The site on this ferrous iron transporter FeoA-like domain-containing protein posed a problem of mixed chemistry. Nonpolar side chains lay among lysines and glutamates, so a binder had to cover greasy surface while accommodating charges of both signs. All structures and outcomes described here were computed, and none was measured in a laboratory.

Target sequence: MKKGIKKLSSLATGKSAVIIEFEKDDLHIKLMEMGCVPGETVKIEKIAPLGDPISIMVAGYNLSLRKTEADHIWVEEI

Starting nanobody: EVQLVESGGGLVQAGGSLRLFCAASGFTLSDYNVAWLRQAPGKRREWVAMIFTSGGTHYADSVKDRFTISRDNAKNTVSLQMNSLKPEDTAIYFCAAFPIPEDIREENAAHWGQGTQVTVSS

In silico complex, binder last:
Amino acid sequence: MKKGIKKLSSLATGKSAVIIEFEKDDLHIKLMEMGCVPGETVKIEKIAPLGDPISIMVAGYNLSLRKTEADHIWVEEI
Amino acid sequence: EVQLVESGGGLVQAGGSLRLFCAASGFTLSDYNVAWLRQAPGKRREWVAMIFTSGGTHYADSVKDRFTISRDNAKNTVSLQMNSLKPEDTAIYFCAAFPIPEDIREENAAHWGQGTQVTVSS
């Protein structure tokens, strides 16, 4: 845990992280159905100019998230 | 007045157990992500365990399966159960409270305890 824990939305382009936990709400069910589960590695592929959407690589697939969705995912940067 | 206070530290033989407590007064600890950090003499402070407002937990690899962090919202406390202690666990242990929605980083802690000494003899 050398860099602490951050929101996925705070992770810079090209960085990878492990999903640790979700914000306390029902959105986590939707995120898990899309392949964002605790223990999974994600990589930021691209962040659009306005910070939204955010393209990630997770579970072998590219996934596009709204910034508000990424705000609900706690990650540990690798 | 706002305080975060650690207790439960002490001297214990290797293989033994201790339970640390982190008690908040003047604020509601359940609104915060809470972490235990530790600092051994001559070493930088390192993360030990975290408990999120969701109830989820996360541990450093070095303490995984030996330490358990838990929250008691009714008592406004967080605790760290430390089992199978090793001499390398010797350190001052700190608890810290992190406001939502801030990243969990040392510079973002809203409250720190003063620390409690844990000494593990071989």
């Amino acid at each position: 845990m050398k860099k602490g824990i951050k929101k996925l939305s705070s992770l810079a382009t090209g960085k990878s992280a492990v999903i640790i936990e979700f914000e306390k709400d029902d959105l986590h069910i939707k995120l898990m159905e899309m392949g964002c589960v605790p223990g999974e590695t994600v990589k930021i592929e691209k962040i659009a100019p306005l910070g939204d959407p955010i393209s990630i690589m997770v579970a072998g697939y590219n996934l596009s998230l709204r910034k508000t969705e990424a705000d609900h995912i706690w990650v540990e940067e690798i | 007045e706002v305080q975060l206070v650690e207790s439960g530290g002490g001297l214990v033989q290797a293989g033994g157990s201790l339970r640390l407590f982190c008690a908040a007064s003047g604020f509601t600890l359940s609104d915060y992500n809470v972490a235990w950090l530790r600092q051994a003499p001559g070493k930088r402070r390192e993360w030990v365990a975290m408990i999120f407002t969701s109830g989820g937990t996360h541990y450093a690899d070095s303490v995984k399966d030996r330490f358990t962090i838990s929250r008691d919202n009714a008592k406004n406390t967080v605790s760290l159960q430390m089992n199978s202690l090793k001499p390398e666990d010797t350190a001052i242990y700190f608890c810290a409270a992190f406001p939502i929605p801030e990243d969990i980083r040392e510079e973002n802690a809203a409250h720190w305890g003063q620390g409690t000494q844990v000494t593990v003899s071989s």

Numbering runs sequentially along each chain, without an antibody scheme. Every change was made in the nanobody, and each candidate was compared with its parent, the best design up to that point.

## Candidate 1

Isoleucine went in place of Arg105, a CDR3 residue lying close to target Lys6. The modelled interface improved greatly, and this candidate became the parent. Ile105 rested against Lys6, while new contacts appeared elsewhere, including a backbone hydrogen bond from binder Pro101 to target Lys7. Relief of repulsion between positive charges was the likely cause.

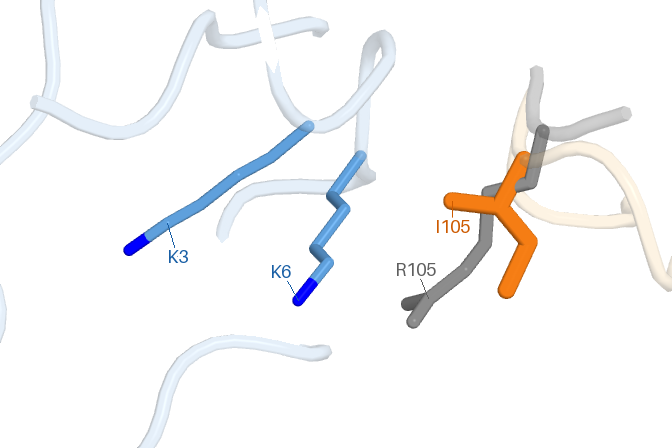
Isoleucine (orange) in place of Arg105 (gray), with target Lys3 and Lys6 (blue). Here and below, any dashes link polar atoms that lie close in one sampled model; the discussion ignores those that don't recur across predictions.

## Candidate 2

This candidate had tyrosine in place of CDR3 Asp103, which touched target Lys6 and hydrogen-bonded to Ser10 and the Lys7 backbone. The calculation strongly disfavored it. No reliable pose emerged, perhaps because a bulky ring could not reproduce the small carboxylate's hydrogen bonds.

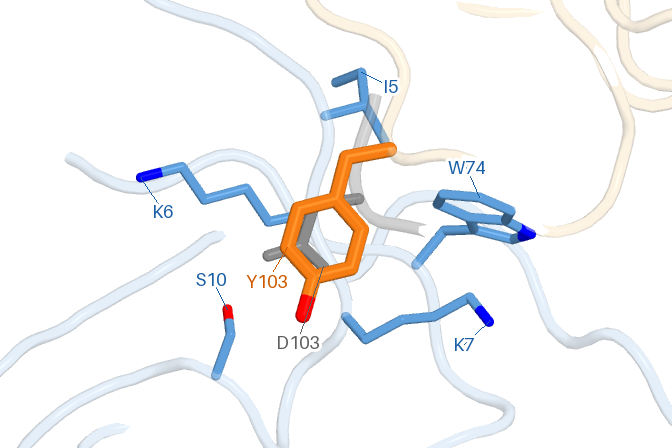
Tyrosine in place of Asp103, with target Lys6, Lys7 and Ser10.

## Candidate 3

Tyrosine was tried in place of Ile104 in CDR3. The isoleucine lay against target Ile5 and Trp74 and shared a backbone hydrogen bond with Ile5. The candidate was far inferior by the score. Its placement was uncertain, suggesting that the space suited a compact aliphatic group.

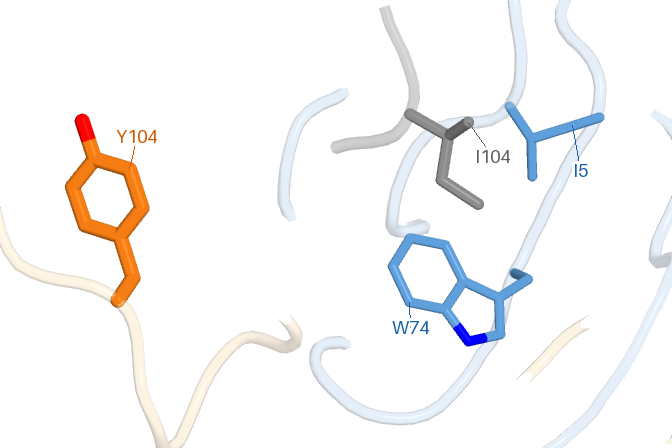
Tyrosine in place of Ile104, overlaid on the parent's pose, with target Ile5 and Trp74.

## Candidate 4

CDR2 received phenylalanine in place of Met50 and tyrosine in place of Phe52. Met50 had touched target Met1, Gly4 and Ile5, while Phe52 met Ile5, Ile20, Glu21 and Trp74. The modelled interface deteriorated sharply, leaving no dependable pose. Crowding was plausible, but neither change was tested alone.

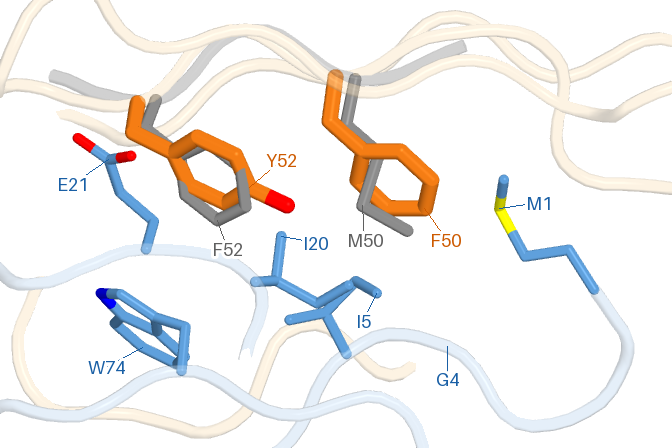
Phenylalanine in place of Met50 and tyrosine in place of Phe52, with target Met1, Ile5, Ile20 and Trp74.

## Candidate 5

Isoleucine in place of Met50 was paired with proline in place of CDR3 Ile100. The methionine contacted target Met1, Gly4 and Ile5, whereas Ile100 had no consistent partner. The pair was superior by the score and was carried forward. Ile50 kept the Met1 and Ile5 contacts, and Pro100 grazed target Glu23. A less flexible side chain or a stiffer loop may have helped, though their effects could not be separated.

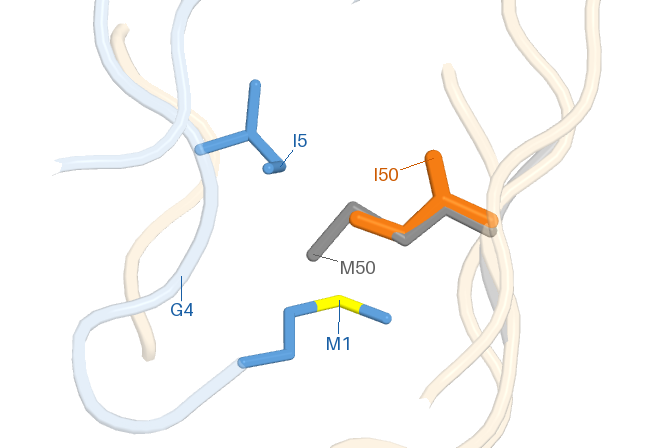
Isoleucine in place of Met50, with target Met1, Gly4 and Ile5.

## Candidate 6

Arginine stood in place of CDR2 Ser54, which hydrogen-bonded to target Glu21. The modelled interaction was essentially unchanged, and the parent stayed. Arg54 reached target Glu23, hydrogen-bonded to the Phe22 backbone and formed a salt bridge with Asp25. The cost of ordering and desolvating a long side chain may have cancelled these gains.

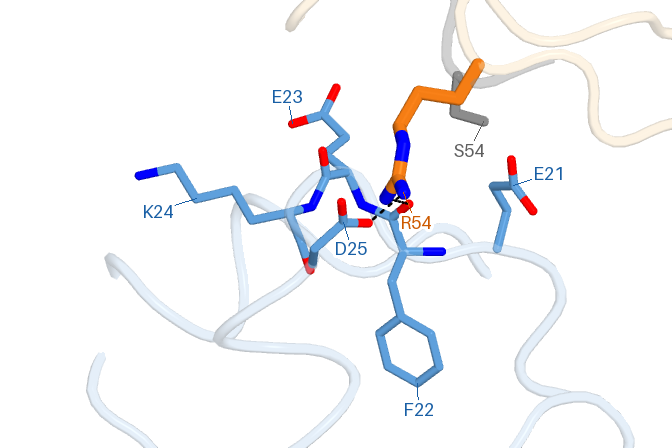
Arginine in place of Ser54, with target Glu21, Phe22, Glu23 and Asp25.

## Candidate 7

Glycine went in place of Asp103, the partner of target Lys6, Lys7 and Ser10. The modelled interaction got weaker. Gly103 only brushed target Ile5 and Trp74, so the missing hydrogen bonds probably accounted for the decline.

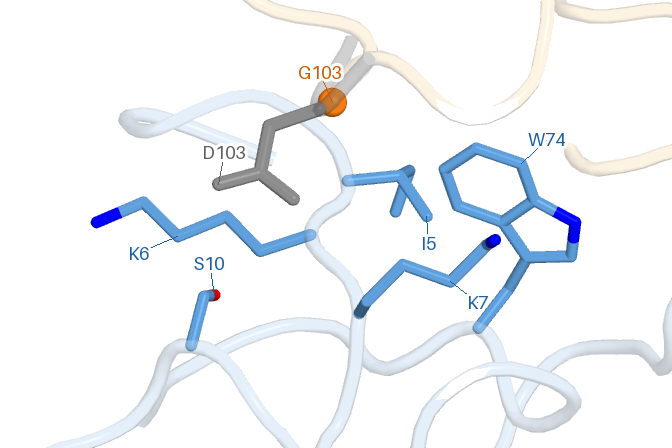
Glycine in place of Asp103, with target Lys6, Lys7 and Ser10.

## Candidate 8

The changes were methionine in place of CDR2 His58 and tyrosine in place of Ile105. His58 touched target Met1, Ile5 and Ile20 and hydrogen-bonded to Glu76, while Ile105 touched target Lys6. This combination was heavily disfavored by the calculation. Met58 retained only Ile5 and Ile20. Tyr105 met target Lys3, Gly4 and Lys6, hydrogen-bonding to the last, but binder Pro101 lost its bond to Lys7. The losses apparently outweighed the additions, with each change's share unknown.

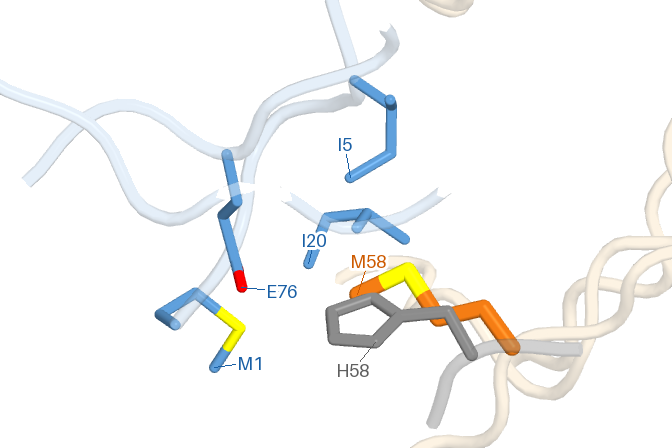
Methionine in place of His58, with target Met1, Ile5, Ile20 and Glu76.

## Candidate 9

Leucine was tested in place of His58, which combined nonpolar contacts with a hydrogen bond to target Glu76. The result was inferior by the score. Leu58 still touched target Met1, Ile5 and Ile20, pointing to the lost hydrogen bond as a cause, although binder Ile105 also left Lys6.

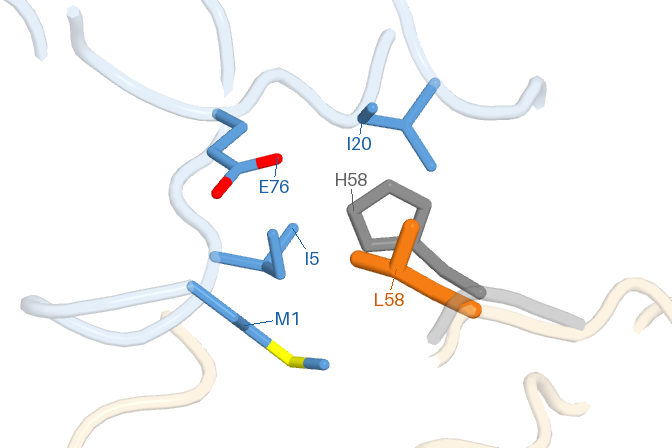
Leucine in place of His58, with target Met1, Ile5, Ile20 and Glu76.

## Candidate 10

This candidate carried serine in place of CDR2 Tyr59, which skimmed target Met1. The calculation showed no real preference, so the parent was retained. Ser59 was equally peripheral, and binder Ala60 gained contact with Met1. The ring seemed to contribute little.

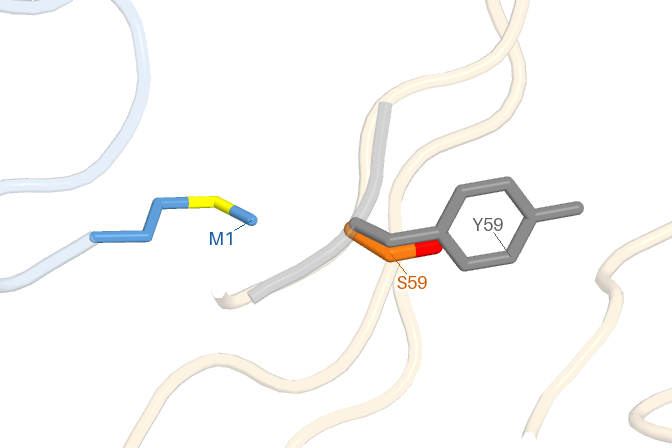
Serine in place of Tyr59, with target Met1.

## Candidate 11

Asparagine in place of Tyr59 accompanied glutamate in place of Ile104. The tyrosine had grazed target Met1, and the isoleucine had sat against Ile5 and Trp74. The modelled interaction got much weaker, and no trustworthy pose was found. A charge on nonpolar surface was the likelier culprit, though it was not isolated.

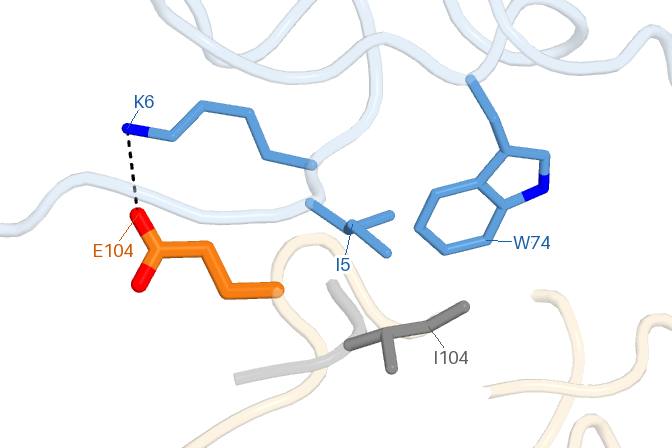
Glutamate in place of Ile104, with target Ile5, Lys6 and Trp74.

## Candidate 12

Isoleucine went in place of Ser54, the partner of target Glu21, and tyrosine in place of Ile104, the partner of target Ile5 and Trp74. By the score, this was far inferior. The nanobody could not be placed reliably. Tyr104 alone had done similar damage in an earlier parent and may have sufficed here.

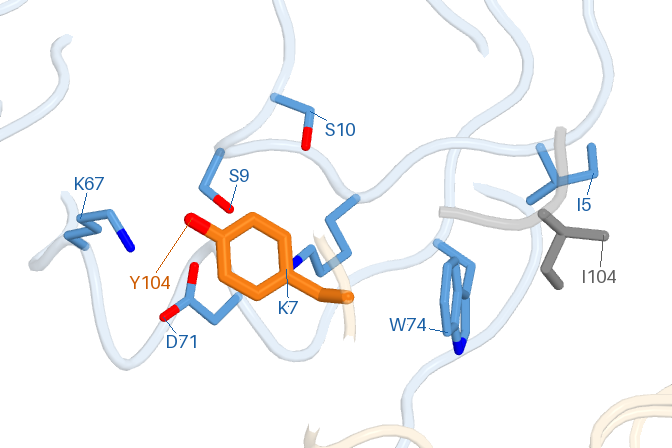
Tyrosine in place of Ile104, overlaid on the parent's pose, with target Ile5, Lys7, Ser10 and Trp74.

## Candidate 13

CDR3 took serine in place of Pro101 and lysine in place of Glu102. Pro101 had a backbone hydrogen bond to target Lys7, and Glu102 lightly touched target Trp74. The modelled interface improved, making this the parent. Ser101 brushed Lys7, Lys102 brushed Lys7 and Trp74, and binder Ile105 lost contact with Lys6. The backbone bond to Lys7 now came from binder Pro100. These contacts did not explain the gain.

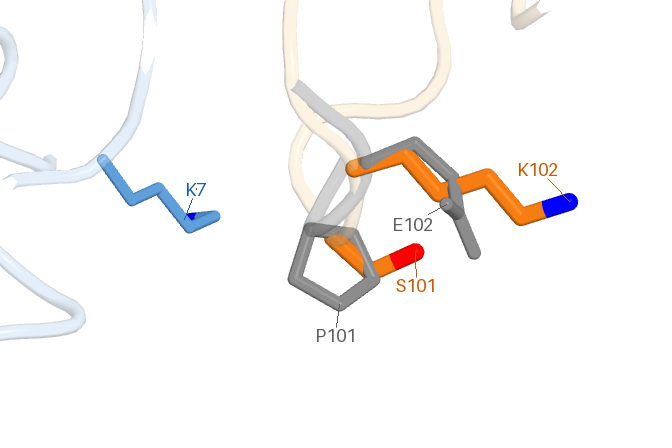
Serine in place of Pro101 and lysine in place of Glu102, with target Lys7.

## Candidate 14

Tryptophan in place of CDR2 Thr53 came with tyrosine in place of Asp103. The threonine scarcely reached target Lys24, while the aspartate engaged Lys6, Lys7 and Ser10. The calculation strongly disfavored the pair and gave no settled pose. As in candidate 2, replacing the aspartate was probably enough, leaving tryptophan's effect unknown.

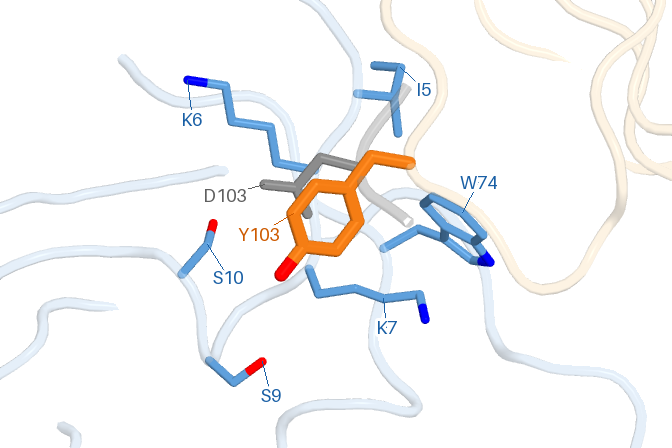
Tyrosine in place of Asp103, with target Lys6, Lys7, Ser9 and Ser10.

## Candidate 15

Lysine was put in place of Ile50 and leucine in place of Phe52. Together, the old residues covered target Met1, Ile5, Ile20, Glu21 and Trp74. A large deterioration of the modelled interface followed. Lys50 met target Gly4 and Ile5, Leu52 kept only Trp74, and binder His58 lost Met1. Reduced nonpolar coverage and a partly buried charge may both have contributed.

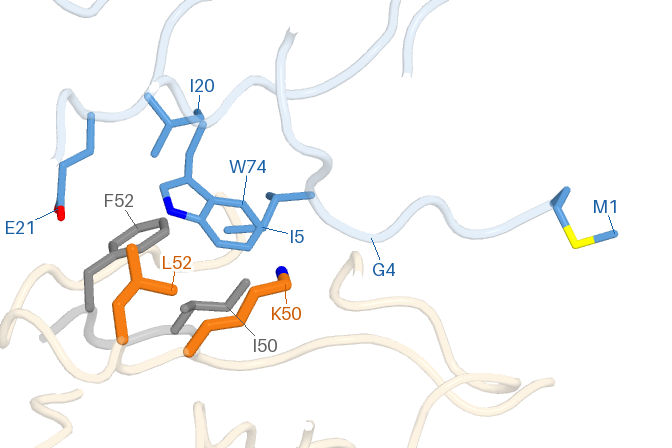
Lysine in place of Ile50 and leucine in place of Phe52, with target Met1, Ile5, Ile20 and Trp74.

## Candidate 16

In CDR1, phenylalanine went in place of Asn33, which just reached target Trp74. The modelled interaction became far weaker. Phe33 settled against Trp74 and binder Ser101 gained a backbone bond to target Lys7, but Pro100 lost its own. Binder Phe52 and His58 both left target Ile5, suggesting that the added ring displaced more useful packing.

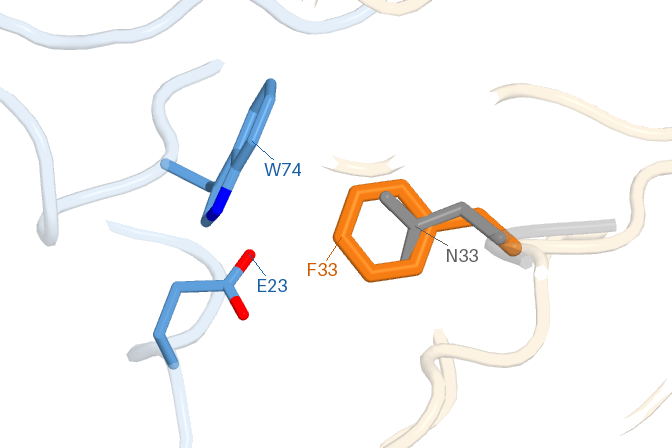
Phenylalanine in place of Asn33, with target Glu23 and Trp74.

## Candidate 17

Isoleucine in place of Pro100 was combined with glutamine in place of Asp103. Both old residues hydrogen-bonded to target Lys7, and the aspartate also engaged Lys6 and Ser10. The candidate proved far inferior by the score. Ile100 preserved the backbone bond, but Gln103 kept only contact with Lys6. Losing the aspartate's hydrogen bonds probably mattered, possibly alongside a looser loop.

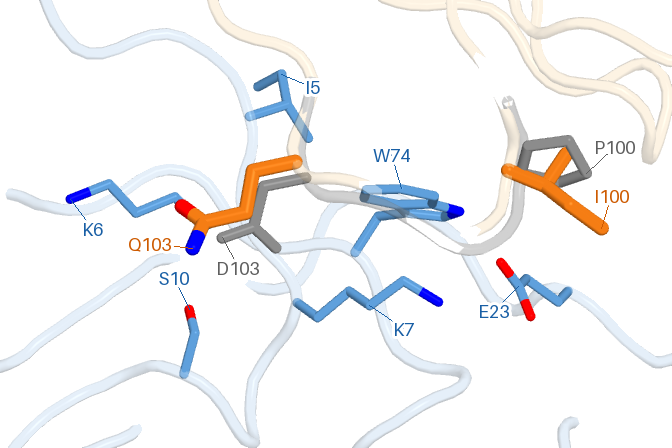
Isoleucine in place of Pro100 and glutamine in place of Asp103, with target Lys6, Lys7, Ser10 and Glu23.

## Final design

Candidate 13 was the best overall, far superior to the start by the score and with a confidently predicted interface. It carried Ile50, Pro100, Ser101, Lys102 and Ile105 from candidates 1, 5 and 13.

Final sequence: EVQLVESGGGLVQAGGSLRLFCAASGFTLSDYNVAWLRQAPGKRREWVAIIFTSGGTHYADSVKDRFTISRDNAKNTVSLQMNSLKPEDTAIYFCAAFPPSKDIIEENAAHWGQGTQVTVSS

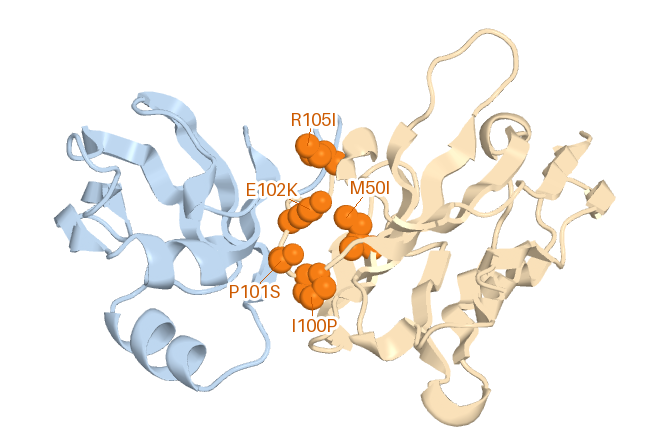
The final complex, with the target pale blue, the nanobody pale orange and side chains that differ from the start as orange spheres.

The predictions favored close nonpolar coverage of target Met1, Ile5, Ile20 and Trp74. The binder supplied it through framework Trp47, an aliphatic residue at 50, phenylalanine at 52 and isoleucine at 104, whose backbone also paired with target Ile5. Around this core, they favored aspartate at 103 for target Ser10 and the Lys7 backbone, histidine at 58 for target Glu76, and uncharged isoleucine over arginine at 105, near target Lys6. Binder position 54 accepted serine or arginine, and 59 accepted tyrosine or serine.

The calculations argued against replacing binder Asp103, giving up the hydrogen bond at 58, or adding aromatic bulk at 33 or 104. Charges at 50 or 104 also looked unfavorable, although that evidence came only from paired changes.